Engineer: The binder covers a surface of helices and adjoining loops on an MbcA/ParS/Xre family antitoxin from Pseudoalteromonas. It is a nanobody, numbered sequentially along the chain rather than by an antibody scheme.

Target sequence: MDKVRQEDLQRTAQVALKTFFNIMKAWQIEPYKQKTLLGARGAHIYEQWQQGCAGSLSEDVLIRISYVIGIYRGLGLIFNDRLQADSWINKPNEHFDGLSALEYILDDVDEGLKNVRTLIDII

Starting nanobody: EVQLVESGGGLVQAGGSLRLFCAASGFTISRYHMAWLRQAPGKRREWVALIPSSGSTHYADSVKDRFTISRDNAKNTVSLQMNSLKPEDTAIYFCARFESLKRYLWGQGTQVTVSS

Here is the predicted structure of the unmutated complex.
Amino acid sequence: MDKVRQEDLQRTAQVALKTFFNIMKAWQIEPYKQKTLLGARGAHIYEQWQQGCAGSLSEDVLIRISYVIGIYRGLGLIFNDRLQADSWINKPNEHFDGLSALEYILDDVDEGLKNVRTLIDII
Amino acid sequence: EVQLVESGGGLVQAGGSLRLFCAASGFTISRYHMAWLRQAPGKRREWVALIPSSGSTHYADSVKDRFTISRDNAKNTVSLQMNSLKPEDTAIYFCARFESLKRYLWGQGTQVTVSS
């Protein structure tokens, strides 16, 4: 991997993480749940990412972040009110048999993110 | 009155096939996003397949390439073709119409039992 591509991957990781954590703040998600969404194994890695001290991110972490961003943006298009859009992820939902979308995602993060994004995209 | 009625369930051996039908009355099925969900004993109801009012069908990973959702606008029905059935596909299957980002309109369900 040449120096230019490594710097591009590092910039991508920093932007992705910053956006992810801004969404976590908007959705008021607890740190434990944020670790689960990212797949951050080990407390030191999560803390480094939160501080913007990431090198490159693995493809699966970037994909999870991209789904989170897609859901966030899609909710903003569906709801007229940003407060309603930001609260939806935590509200009980019949599409998930009474679980919130967040609870549903945390049971199986990769499939859960995909399925919630599909629901958002078709509306 | 708006209703969804499922049919076509039954007992089948593993590796076999079944076709479920969902008859809609009181509305035009093609104007809505429609889904199949299922509930196995002791588990939460889970999404299986989705046919949007327009665009591509979607499937849960567990049934992809084995199940096919389709719509017959002339008969106002949605169907689910289930191939290569496994014992873990045993469940009550529900037809659902999307009402909102939080709600479905539900049918009564039809039992599918896959014996080993």

Analyst: That surface combines hydrophobic helix residues with a largely polar loop from K91 to D97. All the structures and binding effects here are computed, not measured.

Engineer: In CDR3, the binder's L101 rests against target I78, F79, W88, I120 and I123, with backbone hydrogen bonds to N93 and H95. What's the likely effect of L to I at position 101?

Analyst: Likely a loss in binding, with no reliable pose predicted. Isoleucine branches closer to the backbone, which may be awkward in this design, but there are no contacts to confirm that.

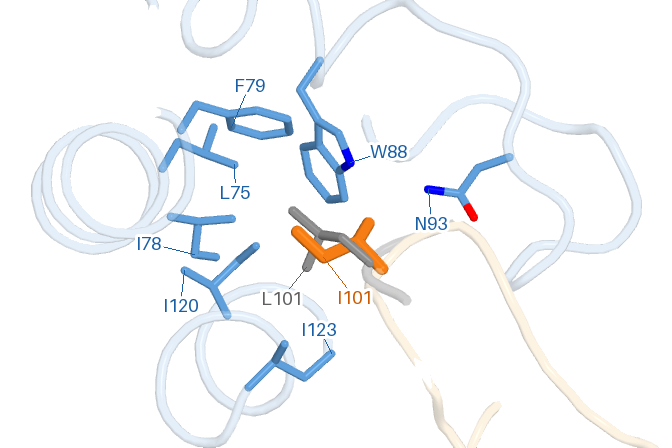
L to I at position 101 near target I78, F79, W88 and I123, with the old side chain gray, the new one orange and target residues blue. Only one of the repeated predictions is pictured each time, with dashes for its possible hydrogen bonds; the text counts only contacts that most of the models share.

Engineer: The binder's Y104, also in CDR3, lies against target E94 and H95, hydrogen bonding to H95 and, through its backbone, to E94. Claim: Y to T at position 104 makes a better binder. Agree or disagree?

Analyst: Disagree; it is predicted to bind worse. Its pose is uncertain, though threonine may be too short and polar to cover those residues.

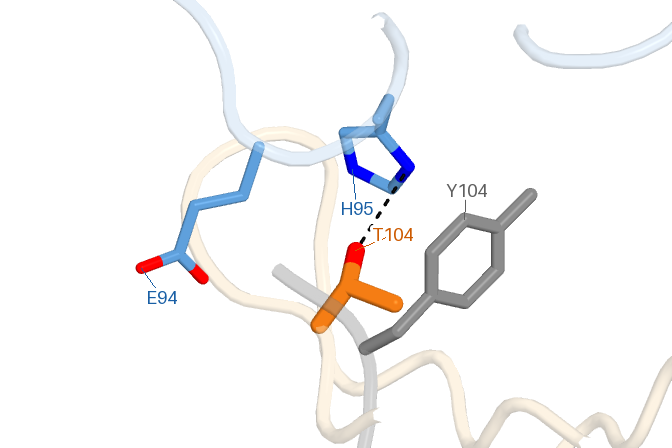
Y to T at position 104, beside target E94 and H95.

Engineer: The binder's F98 in CDR3 contacts target H95, L119, I122 and I123. Is G in place of F at position 98 an improvement?

Analyst: No, it's a predicted step backward, without a dependable pose. Glycine has no side chain, so it presumably leaves that mostly hydrophobic patch uncovered.

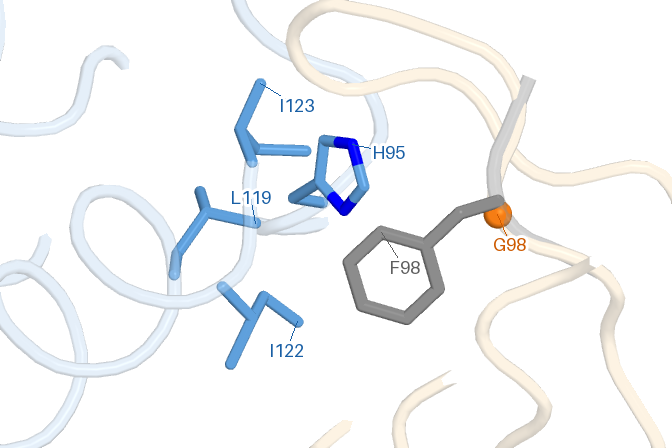
F to G at position 98, overlaid on the earlier pose with target H95, L119, I122 and I123.

Engineer: Back to the binder's Y104, against target E94 and H95. Is Y to H at position 104 going to bind worse?

Analyst: Yes, worse in the prediction, and the complex is unresolved. Histidine keeps a ring, but a smaller, more polar one that may cover this spot poorly.

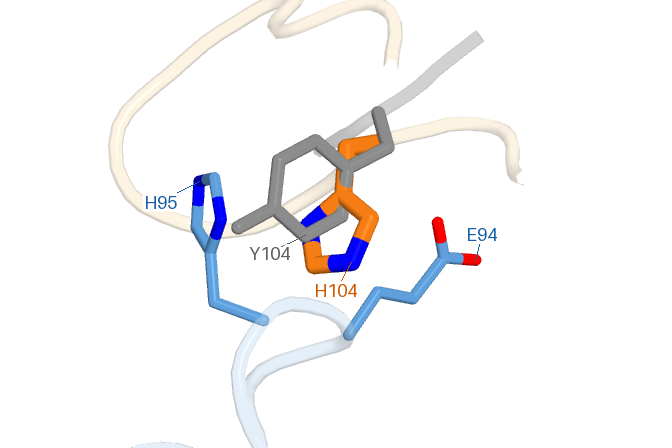
Y to H at position 104, beside target E94 and H95.

Engineer: Should I expect a boost from F to M at position 98, where the ring meets target H95, L119, I122 and I123?

Analyst: No, expect a decline. No trustworthy pose emerges. Methionine is hydrophobic too, so I infer that the ring's breadth and rigidity matter.

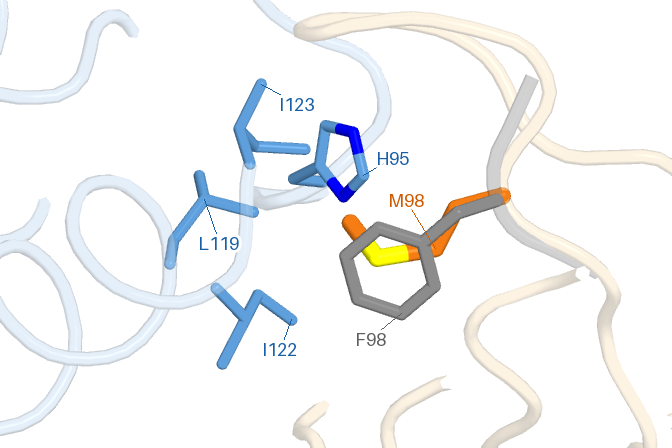
F to M at position 98, overlaid on the earlier pose with target H95, L119, I122 and I123.

Engineer: In CDR2, the binder's L50 touches target I122. Can a design with L to S at position 50 out-bind the current lead?

Analyst: No, it is predicted to fall short, and its placement is unclear. A small, polar serine would probably give up the hydrophobic contact with I122.

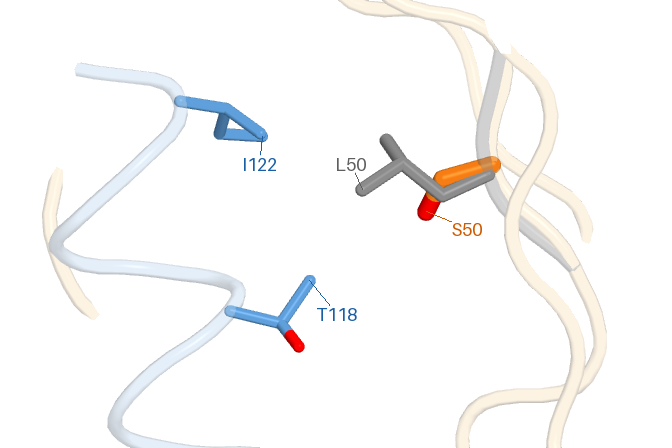
L to S at position 50, overlaid on the earlier pose with target T118 and I122.

Engineer: What's the likely effect of L to V at position 50, the same contact with target I122?

Analyst: Likely a loss, again with no reliable pose. Valine is nonpolar but shorter, so both replacements suggest that leucine's reach is needed.

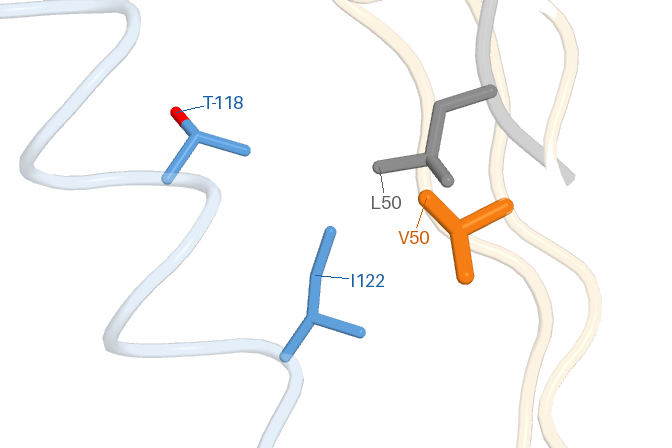
L to V at position 50, near target T118 and I122.

Engineer: The binder's K102 in CDR3 touches target W88 and N93, sits near K91, and makes a backbone-to-backbone hydrogen bond with E94. Claim: K to Q at position 102 binds better. Agree or disagree?

Analyst: Agree, it is predicted to bind better and becomes the current lead. Glutamine loses the N93 contact but keeps W88 and the E94 bond. Being neutral, it probably helps by removing repulsion from the target's positive K91.

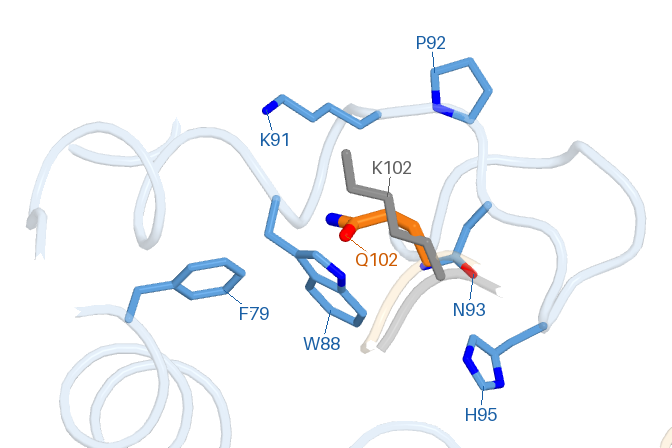
K to Q at position 102, near target W88, K91 and N93.

Engineer: In this lead, the binder's F98 contacts target H95, L119 and I123. Is F to P at position 98 an improvement?

Analyst: No, a step backward by prediction. Proline only grazes H95 and I123 and loses L119. Its compact ring apparently cannot span the patch.

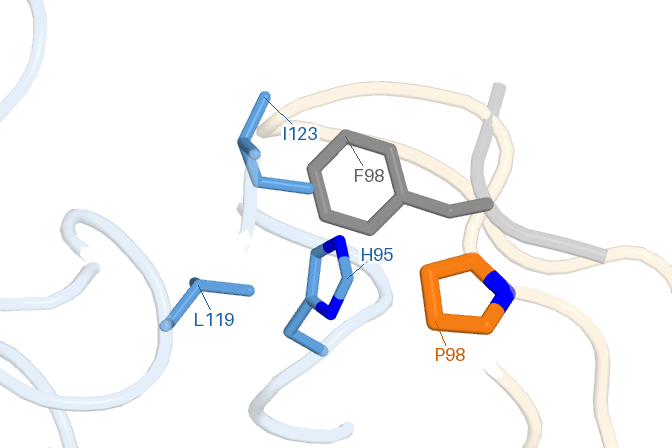
F to P at position 98, with target H95, L119 and I123.

Engineer: The binder's L101 now contacts target I78, F79, W88, L119, I120 and I123, with backbone hydrogen bonds to W88, N93 and H95. With Q102 present, is L to I at position 101 going to bind worse?

Analyst: No, better in the prediction, so the current lead now carries I101 and Q102. Isoleucine keeps those hydrophobic contacts, though of the backbone bonds only that to N93 remains. The contacts don't explain the gain. The same replacement lost ground beside K102, so its effect seems to depend on its neighbor.

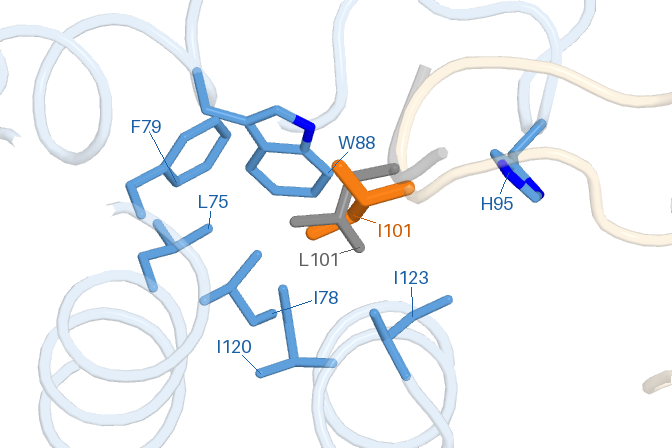
L to I at position 101, among target I78, F79, W88, I120 and I123.

Engineer: The binder's R103 in CDR3 leans on target E94. Should I expect R to Y at position 103 to boost binding?

Analyst: No, expect a decline. Tyrosine still touches E94, so the contacts leave this unexplained. A bulky, rigid ring may suit the spot poorly.

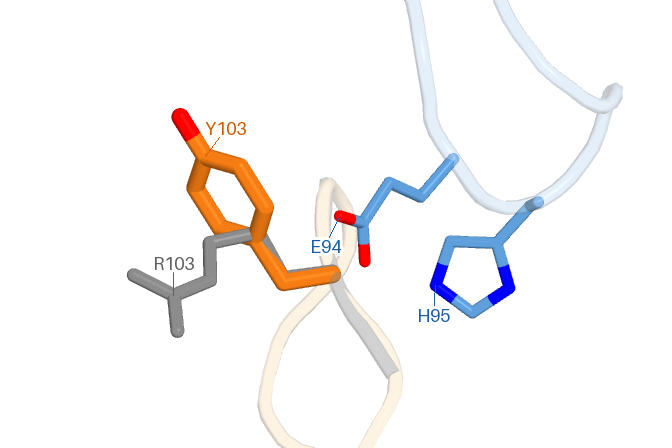
R to Y at position 103, beside target E94 and H95.

Engineer: Here the binder's F98 meets target H95, L119, I122 and I123. Can F to S at position 98 out-bind the current lead?

Analyst: No, it is predicted to fall far short. Serine barely reaches H95 and I123, and the binder's H33 also stops resting against target I122. The ring may support neighboring contacts as well as its own.

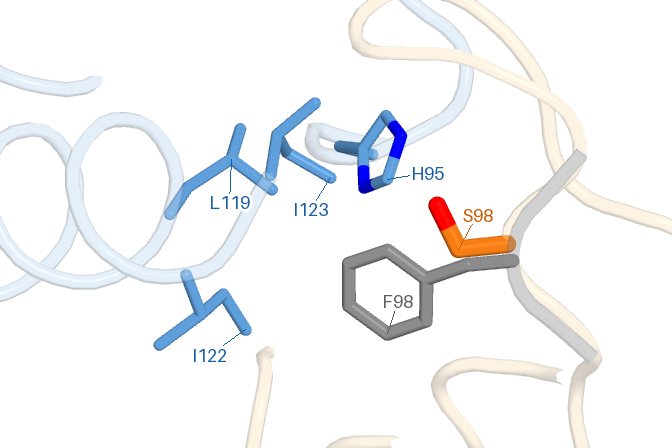
F to S at position 98, with target H95, L119, I122 and I123.

Engineer: The binder's H33 in CDR1 lies against target I122 and hydrogen bonds to its backbone. What's the likely effect of H to W at position 33?

Analyst: Likely a large loss, with no credible pose. Tryptophan may be too big to fit there and keep that hydrogen bond.

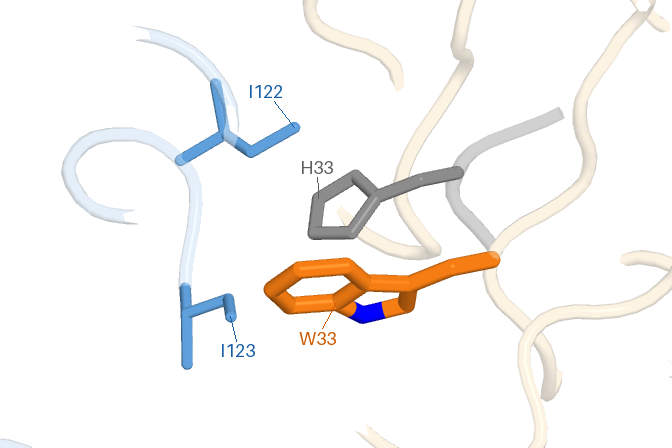
H to W at position 33, near target I122 and I123.

Engineer: Back to the binder's R103, against target E94. Claim: R to S at position 103 binds better. Agree or disagree?

Analyst: Disagree; it's predicted to be about equal, so the lead keeps arginine. Serine gives up the E94 contact and gains a backbone hydrogen bond to target H95. Positive charge seems dispensable here.

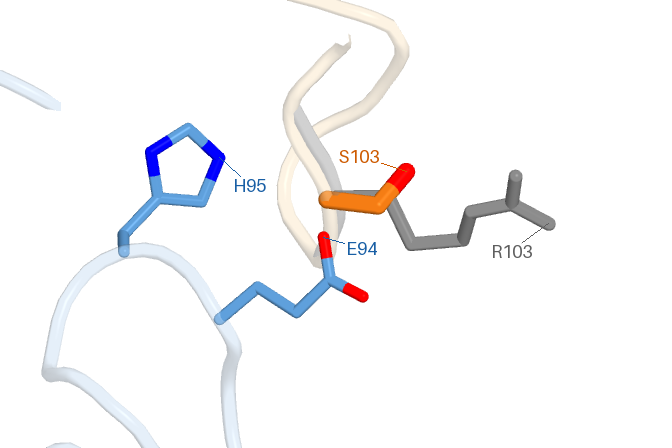
R to S at position 103, beside target E94 and H95.

Engineer: The binder's Y104 still touches and hydrogen bonds to target E94 and H95. Is Y to L at position 104 an improvement?

Analyst: Yes, a large predicted improvement, and L104 joins I101 and Q102 in the current lead. Leucine loses the hydrogen bond to H95 but still lies against both residues and keeps the backbone bond to E94. Elsewhere, binder P52 gains contact with target I122 and binder W106 with target E94, while binder F98 loses target I123. A compact nonpolar side chain may let the whole binder seat better.

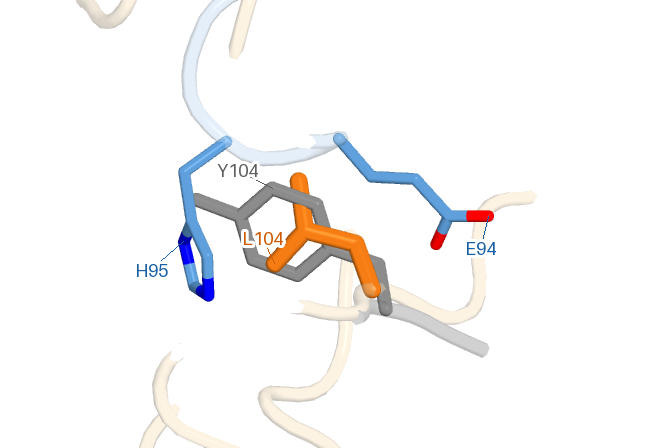
Y to L at position 104, beside target E94 and H95.

Engineer: The binder's R103 remains against target E94. Is R to T at position 103 going to bind worse?

Analyst: No, about equally in the prediction, and the lead is unchanged. Threonine touches E94 and adds a backbone hydrogen bond to target H95. As with serine, a small neutral residue seems tolerated.

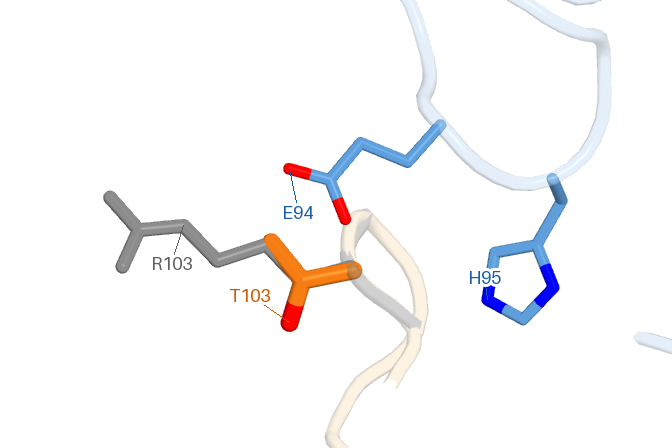
R to T at position 103, beside target E94 and H95.

Engineer: Should I expect a boost from R to D at position 103, at that same contact with target E94?

Analyst: No, expect a decline. Aspartate still touches E94 but puts like charges together, and repulsion is the probable cause. The contacts of binder P52 with target I122 and binder W106 with target E94 also disappear.

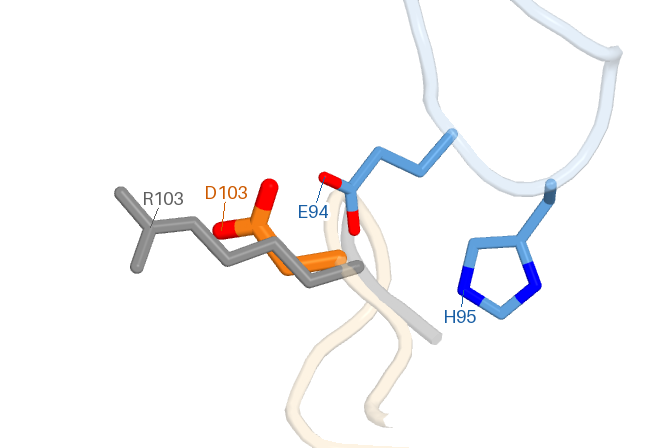
R to D at position 103, beside target E94 and H95.

Engineer: The binder's L104 covers target E94 and H95, with a backbone hydrogen bond to E94. Can L to N at position 104 out-bind the current lead?

Analyst: No, it falls far short in the prediction. Asparagine keeps the backbone bond and both touches and hydrogen bonds to H95, but no longer lies against E94. Binder I101 loses target L119, and binder W106 loses target E94. Since asparagine is near leucine's size, nonpolar coverage seems to matter more than a hydrogen bond.

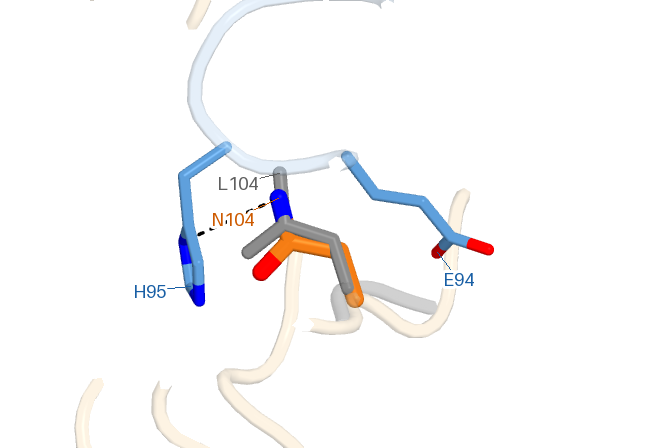
L to N at position 104, beside target E94 and H95.

Engineer: With L104 present, the binder's F98 contacts target H95, L119 and I122. What's the likely effect of F to S at position 98 now?

Analyst: Likely a large loss again. Serine only brushes H95 and I123, leaving L119 and I122 without this partner. The improved lead apparently still relies on the ring.

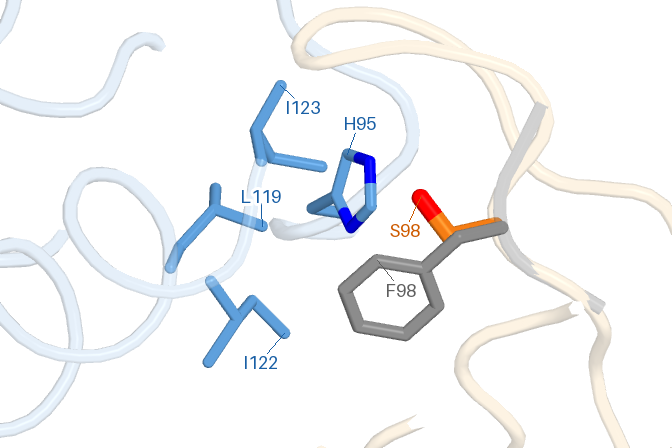
F to S at position 98, with target H95, L119, I122 and I123.

Engineer: Which design comes out best overall?

Analyst: The one with L to I at position 101, K to Q at position 102 and Y to L at position 104. It is predicted to bind far better than the start, with a confidently modelled interface in which its Q102 also hydrogen bonds to target W88 and the backbone of P92.

Final sequence: EVQLVESGGGLVQAGGSLRLFCAASGFTISRYHMAWLRQAPGKRREWVALIPSSGSTHYADSVKDRFTISRDNAKNTVSLQMNSLKPEDTAIYFCARFESIQRLLWGQGTQVTVSS

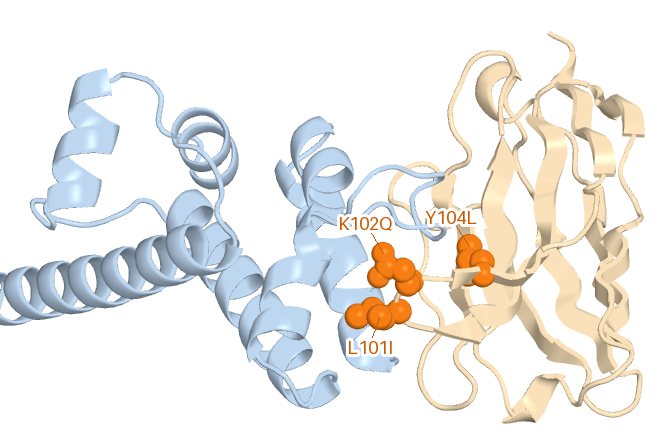
The final complex, with the target pale blue, the binder pale orange and side chains that differ from the start as orange spheres.

Engineer: So what does this target want from a binder?

Analyst: The predictions favor hydrophobic side chains of the right shape. Binder position 98 wants phenylalanine across target H95, L119 and I122. Position 101 wants an aliphatic residue against target I78, W88, L119 and I123, with isoleucine preferred once Q102 is present. Around target I122, they favor keeping the binder's L50 and H33.

Along the target's loop, they favor neutral glutamine at binder position 102 and leucine at 104, each with a backbone hydrogen bond to E94. Position 103 accepts arginine, serine or threonine. The binder's framework also contributes, with R44 and R45 at target D97, W47 at N115 and D61 in a salt bridge with K114, though no replacement tests these.

The predictions argue against shrinking binder positions 50 or 98, tryptophan at 33, tyrosine at 103, polar substitutes at 104, and like charges beside target K91 or E94.